Designing a minibinder against the minor capsid protein

We start with a helical minibinder of 67 residues that lays its third helix across the strands and neighbouring loops of our target, the minor capsid protein.

Target sequence: MLKFPKNAAKQTITLKKYLGEDDGDGFYPEPEYATPVQIDHVVFQPETIYQGTNNDRQIVASAVVFLYANVSSPMPKLTQDNLQSIIAFEGHEYTLERLVDNRQPFSNELFSYELEVL

Starting binder: SEAEFERRMRRLEEIFARHPAQKEAFLENLRRRGGEGLSERLFFVKALMFLYLLFPELRADVERIFQ

Predicted structure:
């Protein structure tokens, strides 16, 4: 399907999707994660993203992972409920902090996810 | 390299200059998500993939960016 930027979309992540907290014993909720899935044909773009003003800037992301419908395989279904998912890339683990869902022009079909990770 | 990125960015800008409707579609898509702190490298990746995946008639031009 997509040949260019096949070289740019040659990277691979592992996604451990956050499913929420289980009940635990009622006082110590524990995060629940799906079985890790390897996702091929993604773009992992290192990029330090800051937020704040003056002297109080804070890093809010260290990379953006792009997933593209009909290119990335398997293509997960992600919503805001999946924030805090774990993304592994090249031996490092990142936490999903922000999810952007981009749609195609003139339709409501998914075009891409942007995963801002820290 | 930084020089190579700047050359590729200029080539992307030339594609946009020749295709103002596709440029406007990209910019409108970008505005809707609120792009605070968007670096040139993130802009490049987003624009490249937007053009390549959604406008098949531009694929040859986009591929030429890397030649």

Helix 3 covers the target's Val64, Phe66, Tyr68 and Phe111. Helix 2 reaches the target's acidic Glu114 and Glu116, while helix 4 rests on its Phe4. Keep in mind that the binder has a Phe66 of its own. Every structure and outcome here comes from computer prediction and assessment of the modelled interface, not from measurement.

1. We begin with L53S in helix 3, where the leucine rests against the target's Tyr68, Val71 and Phe111. The variant ranks far worse than the start and cannot be placed reliably on the target. Serine is probably too small and polar to cover this hydrophobic patch.

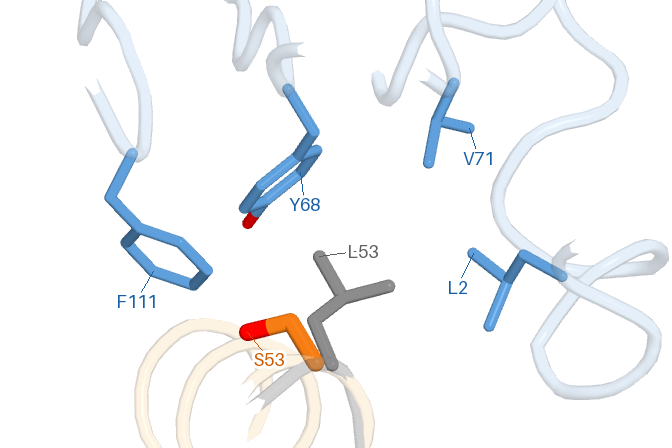
L53S laid onto the earlier pose, with the old side chain gray, the new one orange, and target residues including Tyr68, Val71 and Phe111 blue. These views use one predicted model apiece and draw its polar contacts as dashes; some don't hold up in repeat predictions, and the text doesn't count them.

2. This round pairs L53F, at that same patch, with R33W in helix 2, where arginine touches the target's Val100 and forms salt bridges with Glu114 and Glu116. The pair ranks worse, and its placement is uncertain. Lost charge pairing or aromatic bulk could be responsible; we cannot separate the two replacements.

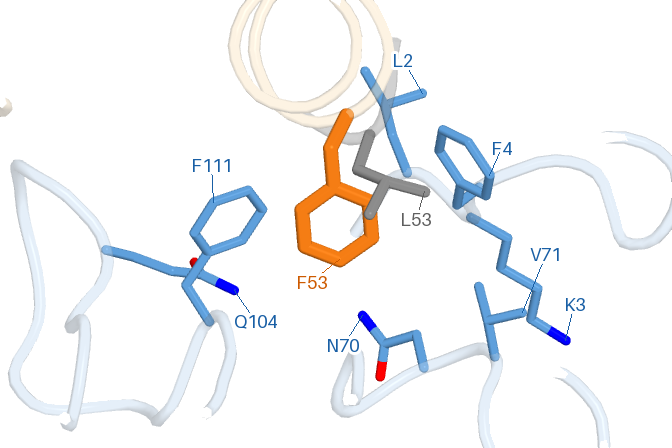
L53F, with target residues including Phe4, Val71 and Phe111.

3. Next comes L42R in helix 3, replacing a leucine nestled among the target's Gln45, Glu47, Val64 and Phe66. It ranks far worse, with no dependable pose. A long, charged side chain likely fits poorly against valine and phenylalanine.

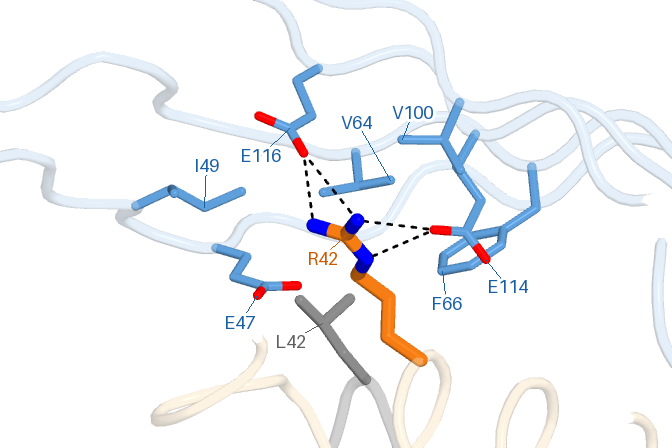
L42R, with the target's Glu47, Val64, Phe66 and Glu114.

4. Now we make two replacements in helix 3, M49Q and Y52F. The methionine touches the target's Tyr68; the tyrosine lies against Phe4 and Pro5 and hydrogen-bonds to the Phe4 backbone. Together they rank better, and both enter the current lead. The pose shifts. Gln49 hydrogen-bonds to the target's Tyr68 and Glu114 amid the rings of Phe4, Phe66, Tyr68 and Phe111, while Phe52 spans the target's Leu2 through Pro5 and reaches Phe111. Helix 2 loses its hold on the target's Val100 and Arg103. Either replacement might account for the gain.

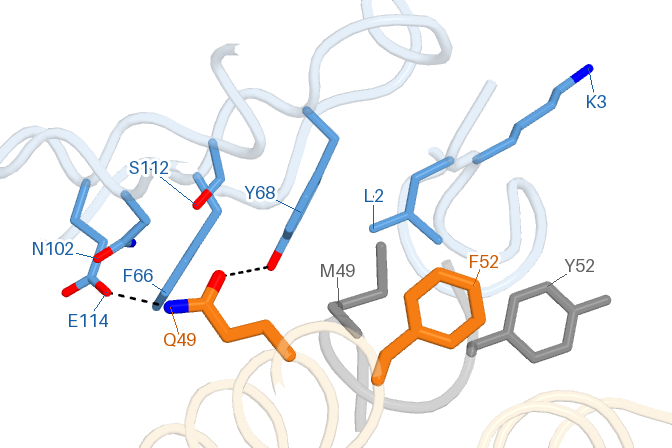
M49Q and Y52F, with the target's Leu2, Phe66, Tyr68 and Glu114.

5. Q49M returns that hydrogen-bonding glutamine to methionine, leaving Phe52 in place. The result ranks far worse than the current lead. Methionine touches only the target's Pro5 and Tyr68, without the hydrogen bonds. This isolates Gln49 as important, probably because its amide satisfies polar groups within an aromatic patch.

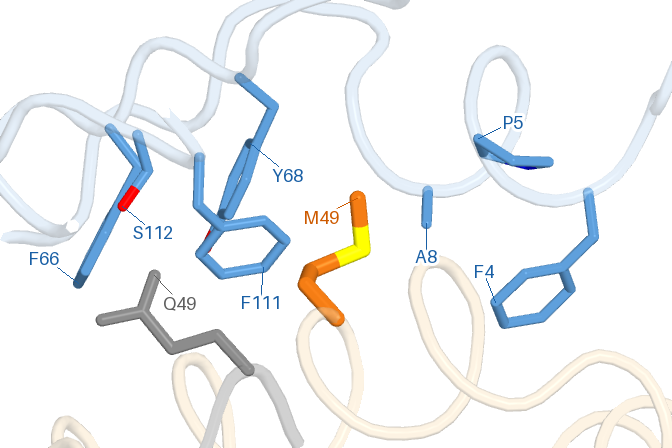
Q49M, with the target's Phe4, Pro5, Tyr68 and Phe111.

6. Here G37R changes a loop glycine that grazes the target's Glu47, and Q49H changes the glutamine bonded to Tyr68 and Glu114. This combination ranks far worse, and no trustworthy pose emerges. Histidine may miss glutamine's bonding geometry, or the loop may need glycine's flexibility.

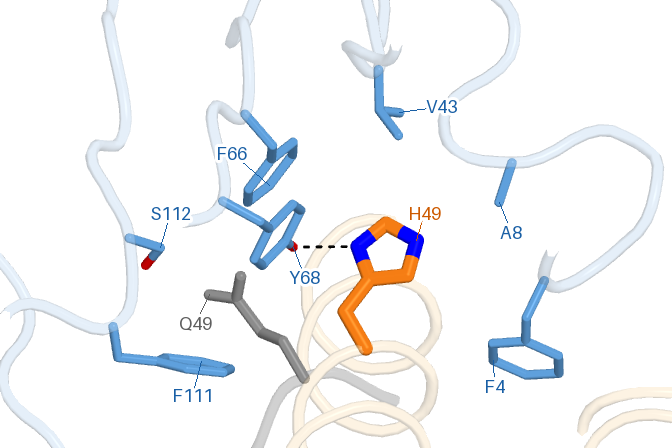
Q49H, with the target's Phe4, Phe66, Tyr68 and Phe111.

7. With L42E, we return to the leucine against the target's Gln45, Glu47, Val64 and Phe66. The design ranks far worse and has no settled placement. Glutamate plausibly sacrifices hydrophobic contact while bringing a like charge near Glu47.

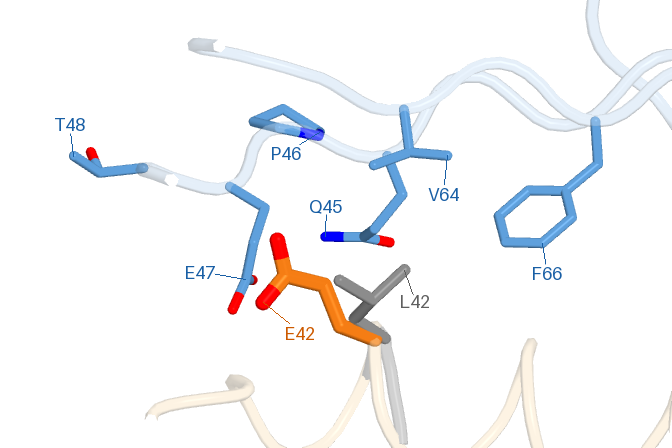
L42E laid onto the earlier pose, beside the target's Gln45, Glu47, Val64 and Phe66.

8. One helical turn along, K46S replaces a lysine that lies against the target's Phe66 and forms a salt bridge with Glu114. It ranks worse. Serine only brushes the ring and loses the bridge, suggesting that lysine's reach and charge suit this spot.

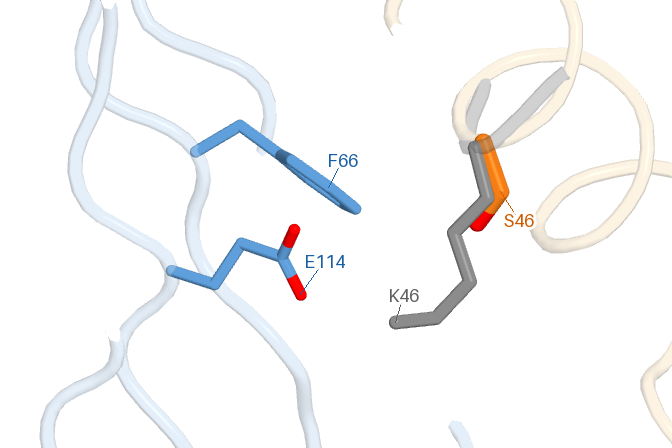
K46S, with the target's Phe66 and Glu114.

9. Next door, V45I adds a carbon to a valine touching the target's Val43 and Phe66. This ranks better and becomes the current lead. Isoleucine keeps the Phe66 contact but loses Val43. It may fill the space more snugly, though the contacts alone do not explain the gain.

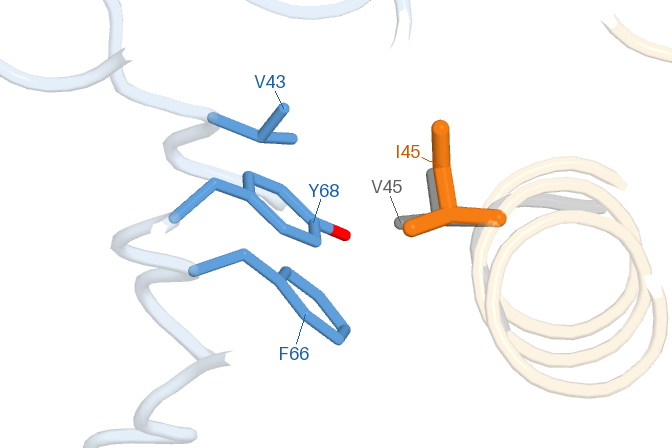
V45I, with the target's Val43, Phe66 and Tyr68.

10. L48A shortens a helix 3 leucine that leans on the target's Phe4. The variant ranks better, so we carry Ala48 forward. Alanine hardly reaches Phe4, but the binder's Phe66 now settles against that ring. In helix 1, Arg8 gains a hydrogen bond to the target's Asn7 backbone, although it also approaches the like-charged Lys10. Removing bulk may let the neighbouring helices sit closer.

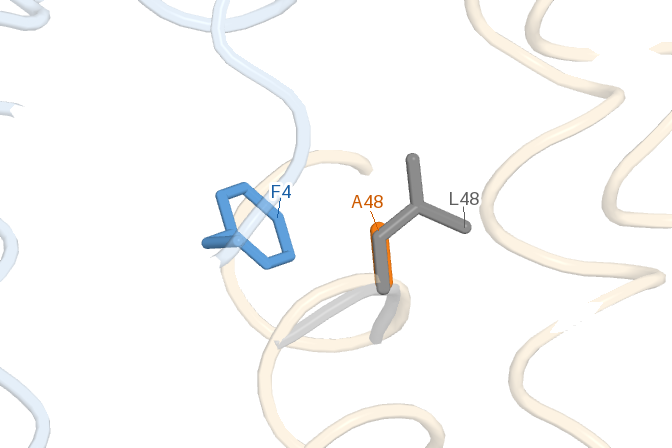
L48A, with the target's Phe4.

11. Q49Y puts a ring where glutamine hydrogen-bonds to the target's Tyr68 and Glu114. Against the current lead, it ranks far worse. Tyrosine touches the target's Phe4, Pro5, Val43 and Tyr68 and bonds to the Pro5 backbone instead. Those contacts apparently cannot substitute for glutamine's particular fit.

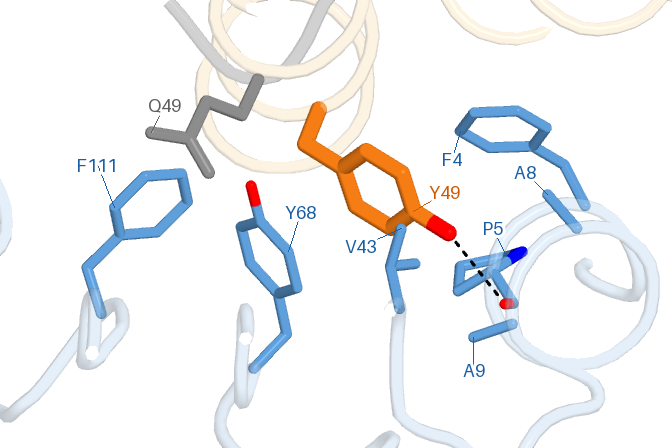
Q49Y, with the target's Phe4, Pro5, Val43 and Tyr68.

12. We move to helix 4 for F66D. The binder's Phe66 sits against the target's Phe4, Pro5, Asn7 and Ala8, and its backbone hydrogen-bonds to Asn7. The replacement ranks far worse, leaving the pose uncertain. A short, charged aspartate presumably cannot cover this largely nonpolar surface.

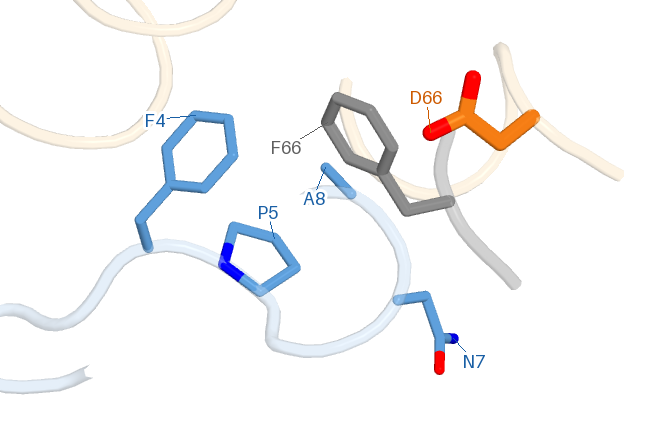
Binder F66D, with the target's Phe4, Pro5, Asn7 and Ala8.

13. L42R comes up again, now in the current lead, where leucine still contacts the target's Gln45, Glu47, Val64 and Phe66. Once more it ranks far worse. This time we can see arginine forming salt bridges with the target's Glu114 and Glu116, but it leaves Gln45 and Phe66, and the binder's Gln49 loses its bond to Glu114. The new charge pairs seem a poor trade for what they displace.

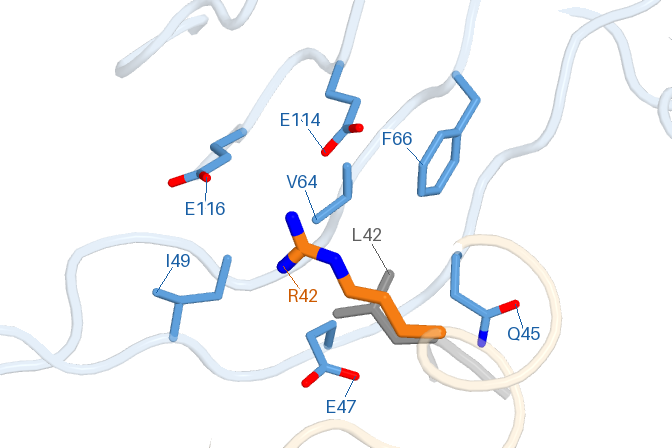
L42R, with the target's Val64, Phe66, Glu114 and Glu116.

14. L53E replaces a helix 3 leucine that by now rests on the target's Gln104 and Phe111. We get a design that ranks far worse and cannot be positioned with confidence. As with serine, lost hydrophobic contact with Phe111 is a likely cause.

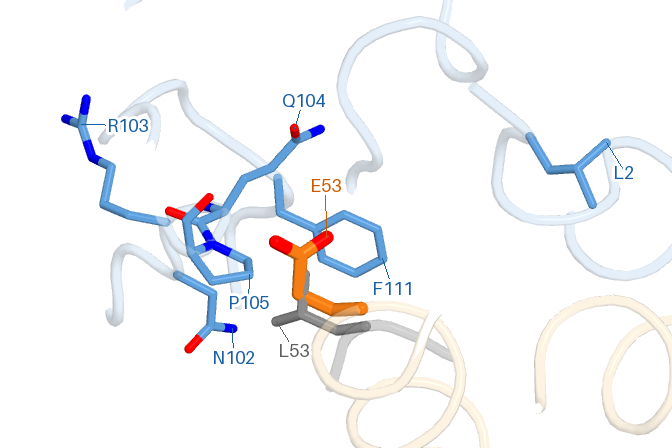
L53E, with the target's Gln104, Pro105 and Phe111.

15. F66N puts a neutral amide in place of the binder's ring against the target's Phe4, Pro5, Asn7 and Ala8. This too ranks far worse, without a reliable pose. Since asparagine fares like aspartate, losing the large nonpolar ring probably matters more than gaining a charge.

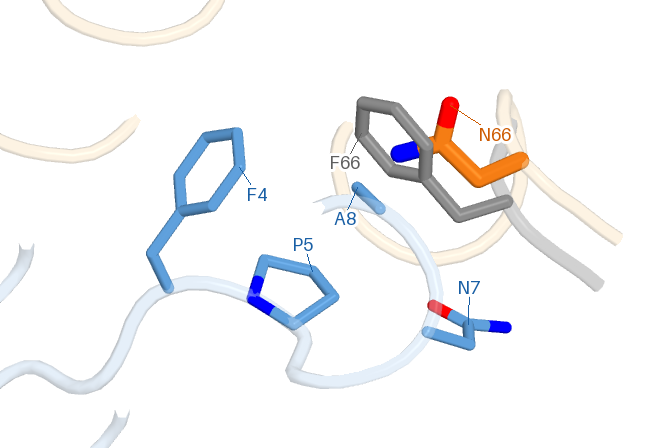
Binder F66N, with the target's Phe4, Pro5, Asn7 and Ala8.

16. R33A trims the helix 2 arginine, which now only skims the target's Val100 and Asn102. The ranking is essentially unchanged, and we keep the current lead. Alanine makes no lasting contact, suggesting that this position contributes little in the present pose.

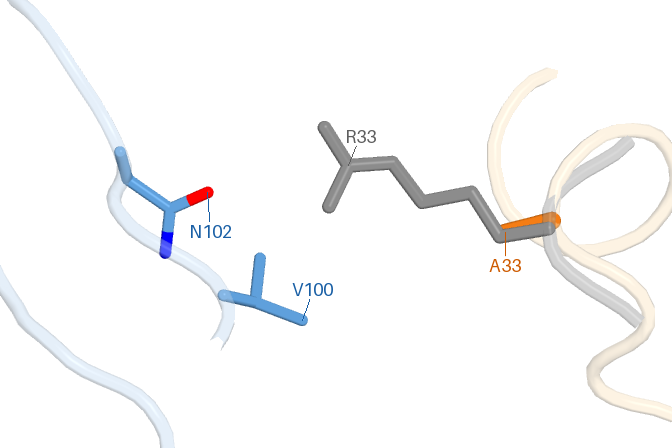
R33A, with the target's Val100 and Asn102.

Our best design is therefore the one from round 10, carrying V45I, L48A, M49Q and Y52F. It ranks far better than the start, and its interface is predicted with confidence.

Final binder: SEAEFERRMRRLEEIFARHPAQKEAFLENLRRRGGEGLSERLFFIKAAQFLFLLFPELRADVERIFQ

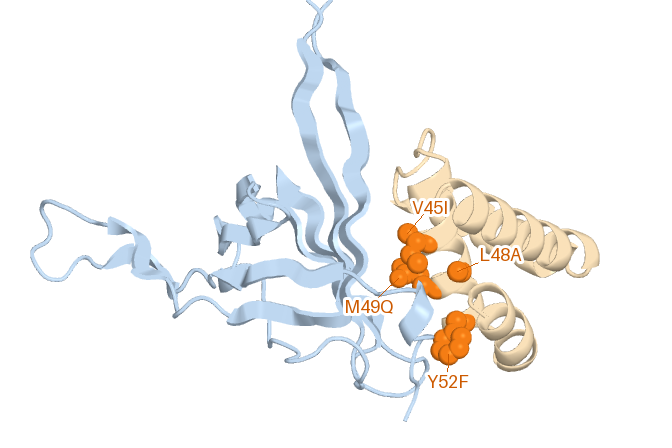
The final complex, with the target pale blue, the binder pale orange and the side chains that differ from the start as orange spheres.

So what does this target want? The predictions favor a hydrophobic binder face: Leu42 against the target's Val64 and Phe66, Ile45 against Phe4 and Phe66, and Leu53 against Phe111. They also favor a large nonpolar side chain at binder position 66, here phenylalanine, over the target's Phe4 and Pro5. The binder's Phe52 covers that loop too, though its separate benefit is unproven.

Within this face, the predictions favor well-placed polar partners, with Gln49 bonding to the target's Tyr68 and Glu114 and Lys46 pairing with Glu114. Binder position 48 does better with a small alanine, while position 33 can spare its arginine. For stronger predicted binding, avoid charge at binder position 42, serine or glutamate at 53, small polar residues at 46 and 66, and methionine or tyrosine in place of Gln49.